Researcher: A glutamate on one helix of our target, a RidA family protein from Roseobacteraceae, sits among aromatic, aliphatic and charged side chains of the starting nanobody.

The target is: MQDIARFHTATRMSQMVIHNGTIYLAGQVGNRGDSVADQTRTCLEKVDALLAEAGVDKTRILQTTVWLADMADFAEMNSVWDAWVPEGHAPARACGEAKLAHPELTVEVIVIAAARPAPGALEHGDTAR

The nanobody, numbered sequentially along its chain, is: EVQLLESGGGEVQPGGSLRLSCAASGSDFYKDFMSWYRQAPGKQREWVSTITSDGIPIYAESVKGRFTISRDNAKNTLYLQMSSLRAEDTAVYYCARLGFAEDDDSLFTIYWGQGTLVTVKP

In silico complex, binder last:
Amino acid sequence: MQDIARFHTATRMSQMVIHNGTIYLAGQVGNRGDSVADQTRTCLEKVDALLAEAGVDKTRILQTTVWLADMADFAEMNSVWDAWVPEGHAPARACGEAKLAHPELTVEVIVIAAARPAPGALEHGDTAR
Amino acid sequence: EVQLLESGGGEVQPGGSLRLSCAASGSDFYKDFMSWYRQAPGKQREWVSTITSDGIPIYAESVKGRFTISRDNAKNTLYLQMSSLRAEDTAVYYCARLGFAEDDDSLFTIYWGQGTLVTVKP
Repeated sequence: MQDIARFHTATRMSQMVIHNGTIYLAGQVGNRGDSVADQTRTCLEKVDALLAEAGVDKTRILQTTVWLADMADFAEMNSVWDAWVPEGHAPARACGEAKLAHPELTVEVIVIAAARPAPGALEHGDTAR
Repeated sequence: EVQLLESGGGEVQPGGSLRLSCAASGSDFYKDFMSWYRQAPGKQREWVSTITSDGIPIYAESVKGRFTISRDNAKNTLYLQMSSLRAEDTAVYYCARLGFAEDDDSLFTIYWGQGTLVTVKP
């Protein structure tokens, strides 16, 4: 039964999991030591890349959680987010403070998205690996 | 180790065409999803197109019908055929390859080329 598709699966985690028409992305982080703006850009570029592998784009995002190491960075993160978010398709978003896996990481972006509802690009990726 | 080299940029008139190439290092190219991104002056880098390992293309809405992504796995080369070019297509175009690490940080890295400039002149 192929009801769960996993992509880029390592020992501890998969970068993307698809089940029942829903895409779950692993939390995306930027490069350690980059500015908050640059870490945010990297996170969103990674989100774009993973969604494209699933045959969709950011207009299919349902929910986004943003973790900031320090809420003082909220405006800087938003300056990047606001330029990226698709007009008319803003996701349900939550943003909060959390210590991240490394002290130089300042932003983590966690995305849940809708897969294509019918036959299409997902027919090729659902059984990969 | 992972190296990407874009070429084919240049100046073109509106309505013109260009073909971009990206030479990628490594024997595992055929397994990778490959992408094009672009960055216009003063703008954030934006996703343009992705091609799956088995050749299925995906496009951003702004380029559908005008751009064609393709790959040649024997040559480890990614292509972007751009047609009906418009002034808003002026940007540095970047080839991108997804890198996957199995360490505890579970890092997912995008490897970028240095970019090739496309200028659509009025």

Modeller: That is target Glu45, which forms a salt bridge with nanobody Arg45. Every structure and binding effect here is computed, a prediction about the interface rather than a measurement.

Researcher: In the nanobody, Phe33 touches target Glu53, Leu98 touches Ala49 and Glu53, and Phe108 meets Gln15, Lys46 and Leu50. Does combining Phe33 to Trp, Leu98 to Ile and Phe108 to Val leave binding unchanged?

Modeller: No, predicted binding falls sharply. No reliable pose emerges, so contacts cannot identify the cause.

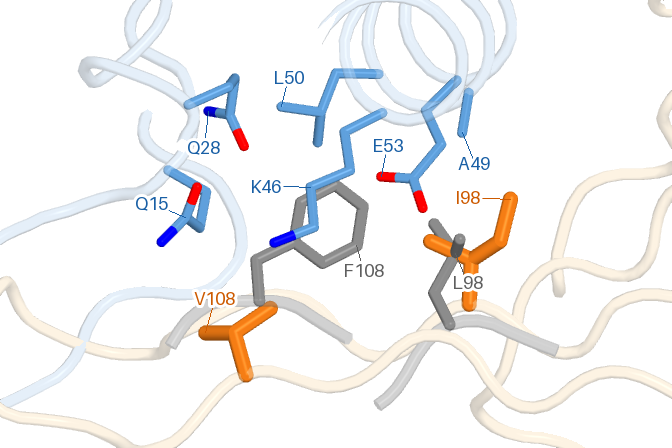
Phe108 to Val and Leu98 to Ile, old side chains gray and new orange, with target residues including Leu50 and Glu53 in blue. Throughout, dashed lines are the polar contacts of just the one model drawn; the description keeps to bonds found in a majority of the models.

Researcher: Asp54 in CDR2 has no consistent target contact. Is binding gained or reduced with Asp54 to His?

Modeller: Neither, it is predicted to stay about level. Histidine finds no lasting partner either, although nanobody Gln44 loses its hydrogen bond to the backbone of target Val80.

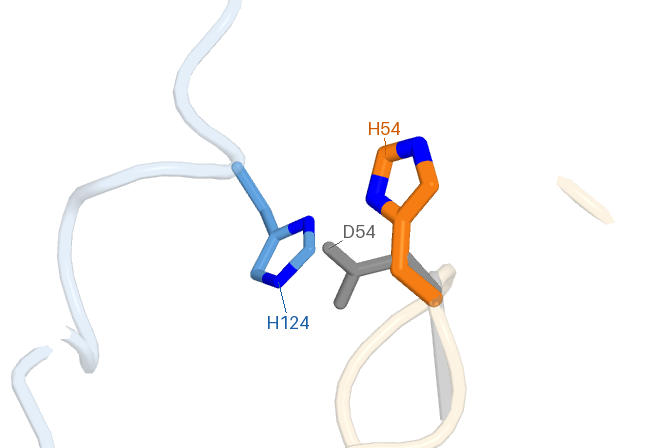
Asp54 to His, with target His124.

Researcher: Phe108 in CDR3 also hydrogen-bonds through its backbone to target Lys46. Is the Phe108 to Tyr design predicted to bind more strongly?

Modeller: No, it appears comparable. Tyrosine hydrogen-bonds to target His8, but the pose shifts and nanobody Ser106 loses hold of target Met13 and Gln15, perhaps cancelling the gain.

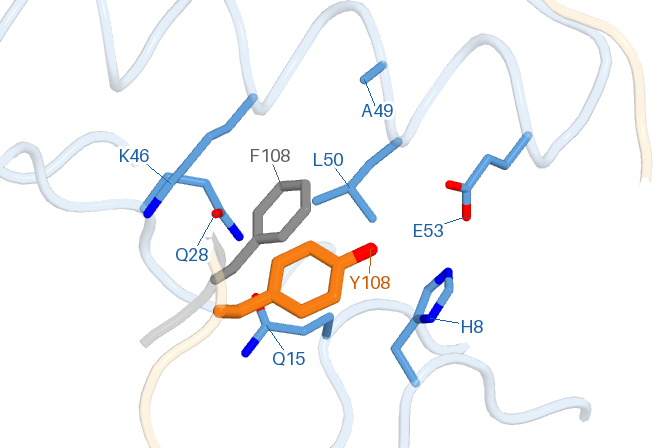
Phe108 to Tyr, with target His8, Gln15, Lys46 and Leu50.

Researcher: Ile56 in CDR2 makes no lasting contact. Does Ile56 to Leu weaken or strengthen binding?

Modeller: Neither, modelled binding is steady, probably because leucine does not engage the target either.

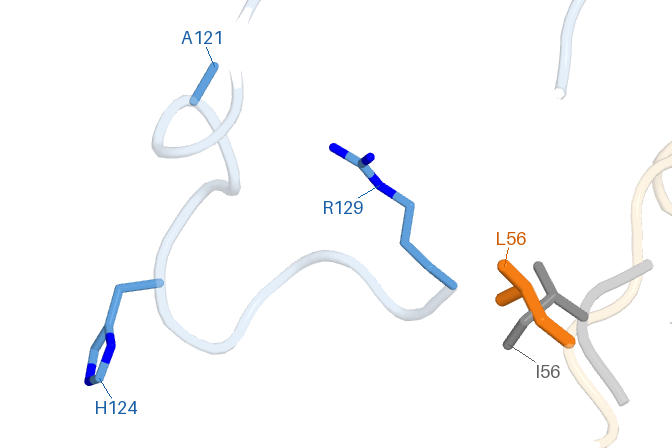
Ile56 to Leu, with target Ala121, His124 and Arg129.

Researcher: In CDR3, Phe100 rests against target His8 and Gln15, Asp105 has no regular partner, and Phe108 lies against Leu50 and its neighbours. Would Phe100 to Leu, Asp105 to Gln and Phe108 to Glu strengthen the grip?

Modeller: No, the predicted grip is far weaker, with no dependable pose. Placing a charge against hydrophobic target Leu50 may be costly, but that substitution is not isolated.

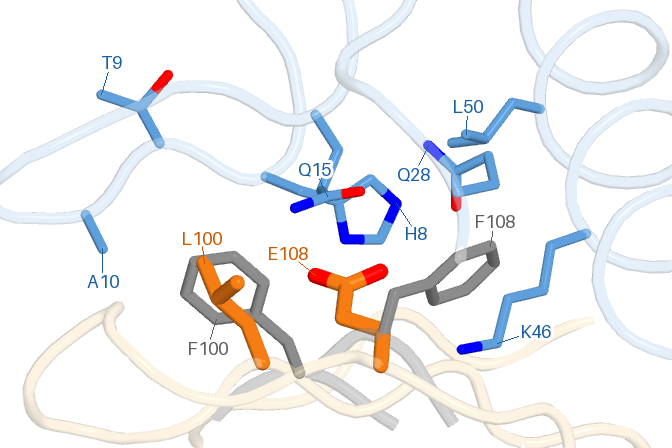
Phe108 to Glu and Phe100 to Leu, with target His8, Gln15 and Leu50.

Researcher: Is it true that Asp54 to Asn, back at that unengaged CDR2 position, would leave binding unaffected?

Modeller: Yes, essentially unaffected in the prediction. Asparagine also makes no consistent contact, suggesting that the charge here matters little.

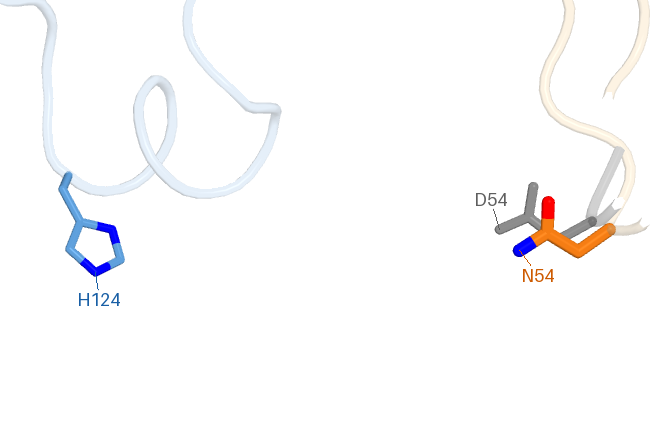
Asp54 to Asn, with target His124.

Researcher: Ser106 in CDR3 touches target Met13, and its backbone hydrogen-bonds to Gln15. Does Ser106 to Gln leave binding unchanged?

Modeller: Yes, computed binding is about the same. Glutamine keeps neither contact, so they seem dispensable in this design.

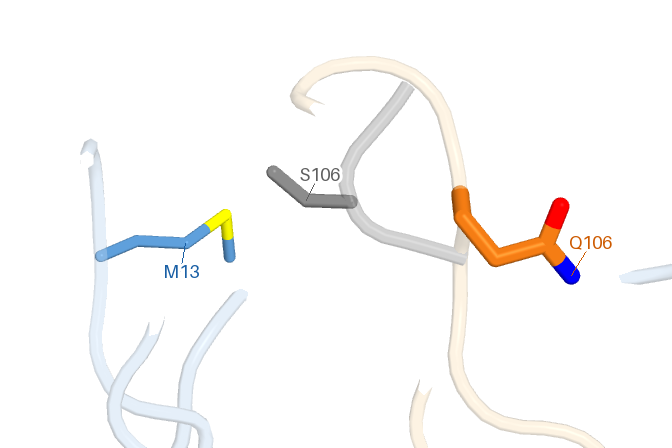
Ser106 to Gln, with target Met13.

Researcher: Ile110 in CDR3 lies against target Glu45 and Lys46. Is binding gained or reduced with Ile110 to Asp?

Modeller: Reduced, by prediction, so the starting design is still the incumbent. The nanobody adopts a different pose, with Asp110 hydrogen-bonding to target Asn31. Aspartate probably gives up nonpolar packing and is repelled by Glu45.

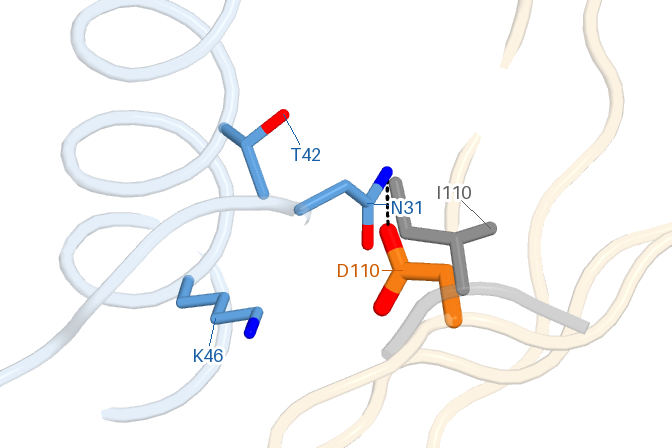
Ile110 to Asp, with target Asn31, Thr42 and Lys46.

Researcher: Phe108 to Leu removes the ring that meets target Gln15, Lys46 and Leu50. Is that design predicted to bind more strongly?

Modeller: Yes, it is predicted to bind far more strongly, and becomes the incumbent. Leucine nestles against target His8, Gln15 and Leu50 and keeps the backbone bond to Lys46. Nanobody Leu98 now reaches target Leu50 and nanobody Asp105 reaches Ala10, while Phe100 and Ser106 in the same loop lose some packing. A smaller, flexible hydrophobic side chain may let CDR3 settle better than either aromatic ring does.

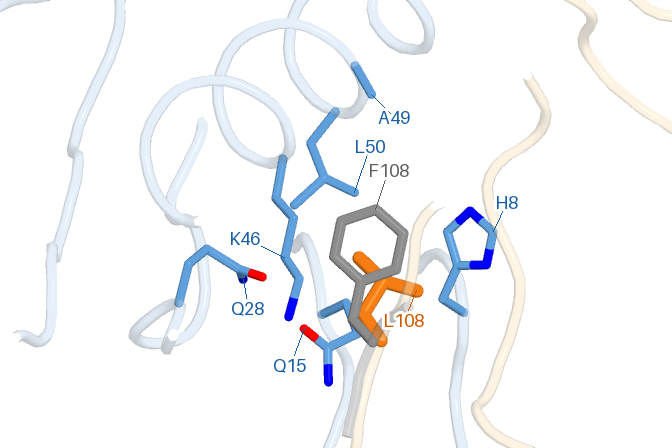
Phe108 to Leu, with target His8, Gln15, Lys46 and Leu50.

Researcher: In this incumbent, Ile58 of CDR2 touches target Gly55, Ser106 only grazes Met13 and Gln15, and Ile110 still meets Glu45 and Lys46. Do Ile58 to Asn, Ser106 to Asp and Ile110 to Leu weaken or strengthen binding?

Modeller: They weaken predicted binding. Yet Asn58 hydrogen-bonds to the backbone of target Val56, Asp106 forms a salt bridge with target Arg12, and Leu110 keeps the same partners. These contacts do not explain the loss.

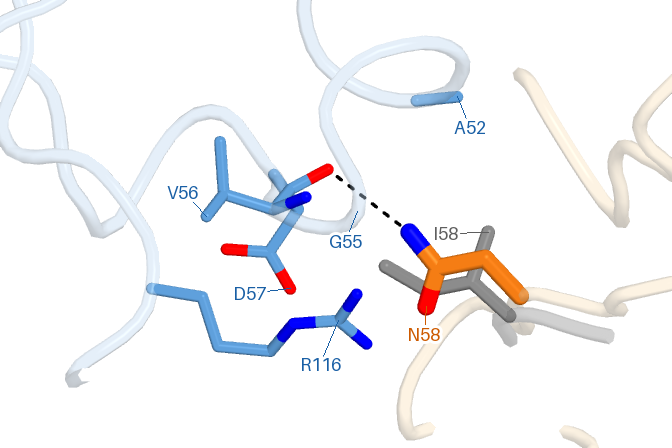
Ile58 to Asn, with target Ala52, Gly55 and Val56.

Researcher: Is it true that Ile110 to Leu alone, beside target Glu45 and Lys46, would leave binding unaffected?

Modeller: Yes, expected binding is essentially unaffected, and the incumbent stays. Leucine covers the same residues, which points to the other substitutions for the previous loss.

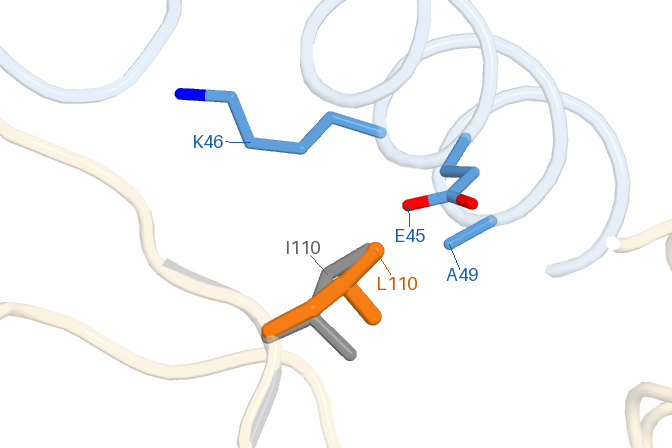
Ile110 to Leu, with target Glu45, Lys46 and Ala49.

Researcher: Ile58 touches target Gly55, Leu108 sits against His8, Gln15 and Leu50, and Ile110 against Glu45 and Lys46. Would Ile58 to Phe, Leu108 to Phe and Ile110 to Val strengthen the grip?

Modeller: No, the modelled grip weakens greatly, and the pose is uncertain. Undoing the favourable leucine at 108 is a likely contributor, though the other substitutions may share responsibility.

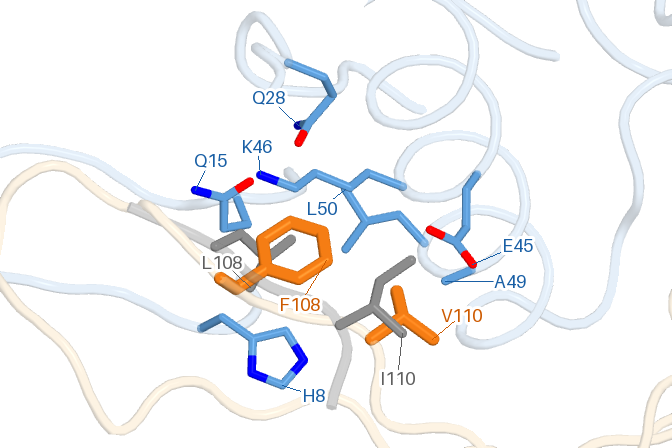
Leu108 to Phe and Ile110 to Val, with target His8, Glu45, Lys46 and Leu50.

Researcher: Phe33 in CDR1 contacts target Glu53, while in CDR3 Asp105 touches target Ala10 and Thr109 brushes Lys46. Do Phe33 to Glu, Asp105 to Gly and Thr109 to Pro leave binding unchanged?

Modeller: No, predicted binding drops steeply, leaving no trustworthy pose. Glutamate might repel target Glu53, and glycine and proline might disturb the shape of CDR3, but their effects cannot be separated.

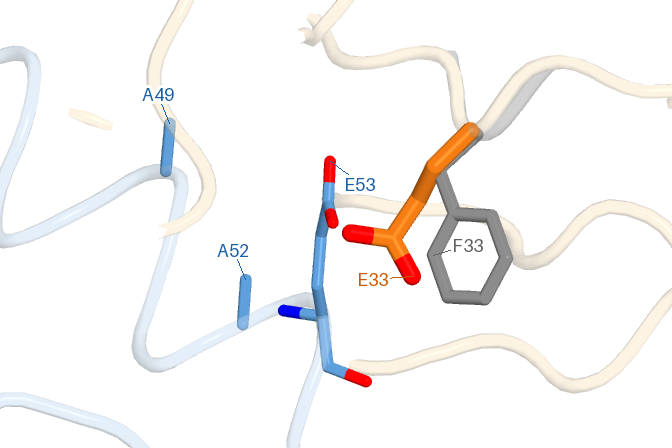
Phe33 to Glu, with target Ala49, Ala52 and Glu53.

Researcher: Phe100 now touches only target His8, Ser106 skims Met13 and Gln15, and Ile110 lies on Glu45 and Lys46. Is binding gained or reduced with Phe100 to Leu, Ser106 to Asp and Ile110 to Leu?

Modeller: Gained, in the prediction, and all three carry forward. Leu100 reaches target His8 and Gln15. Asp106 forms a salt bridge with target Arg12, touches Met13 and bonds through its backbone to Gln15. Leu110 keeps its partners and is neutral alone, so the gain probably comes from Leu100, Asp106 or both. The weaker Asn58 design also contains Asp106 and Leu110, which casts suspicion on its asparagine.

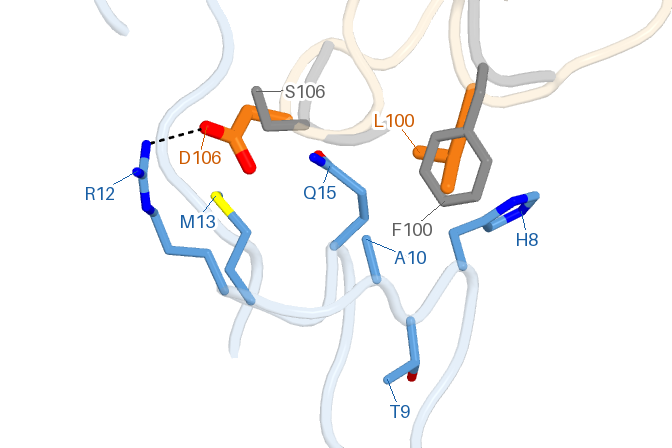
Phe100 to Leu and Ser106 to Asp, with target His8, Arg12, Met13 and Gln15.

Researcher: Phe33 still rests against target Glu53. Is the Phe33 to Ser design predicted to bind more strongly?

Modeller: Yes, predicted binding rises, and the substitution is kept. Serine stays against Glu53 and adds a hydrogen bond to it, although nanobody Gln44 loses packing against target Arg41. A small hydroxyl donor plausibly suits that carboxylate better than a nonpolar ring.

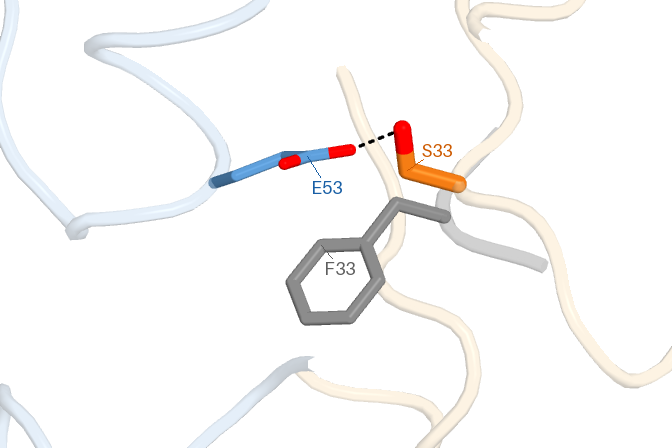
Phe33 to Ser, with target Glu53.

Researcher: Which design is best overall?

Modeller: This incumbent, carrying Phe33 to Ser, Phe100 to Leu, Ser106 to Asp, Phe108 to Leu and Ile110 to Leu. It has a confidently modelled interface and far better predicted binding than the start.

Its sequence is: EVQLLESGGGEVQPGGSLRLSCAASGSDFYKDSMSWYRQAPGKQREWVSTITSDGIPIYAESVKGRFTISRDNAKNTLYLQMSSLRAEDTAVYYCARLGLAEDDDDLLTLYWGQGTLVTVKP

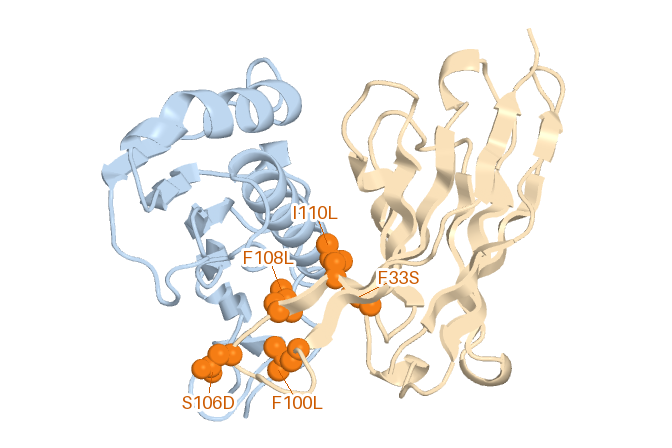
The whole final complex, target pale blue and nanobody pale orange, with side chains that differ from the start as orange spheres.

Researcher: What does this target want from a binder?

Modeller: The predictions most clearly favour leucine at nanobody position 108, against target His8, Gln15 and Leu50, and serine at 33, bonding to target Glu53. They favour Leu100 and Asp106 together, the latter pairing with target Arg12, and accept isoleucine or leucine at 110. Framework Tyr37, Arg45, Trp47 and Trp112 hold the target helix bearing Glu45, though no substitution tests them. Nanobody positions 54 and 56 seem to matter little.

The predictions argue against aromatic rings at 108 and aspartate at 110. Less certainly, because those substitutions come in combinations, they discourage glutamate or tryptophan at 33, valine or glutamate at 108, proline at 109, and replacing Ile58.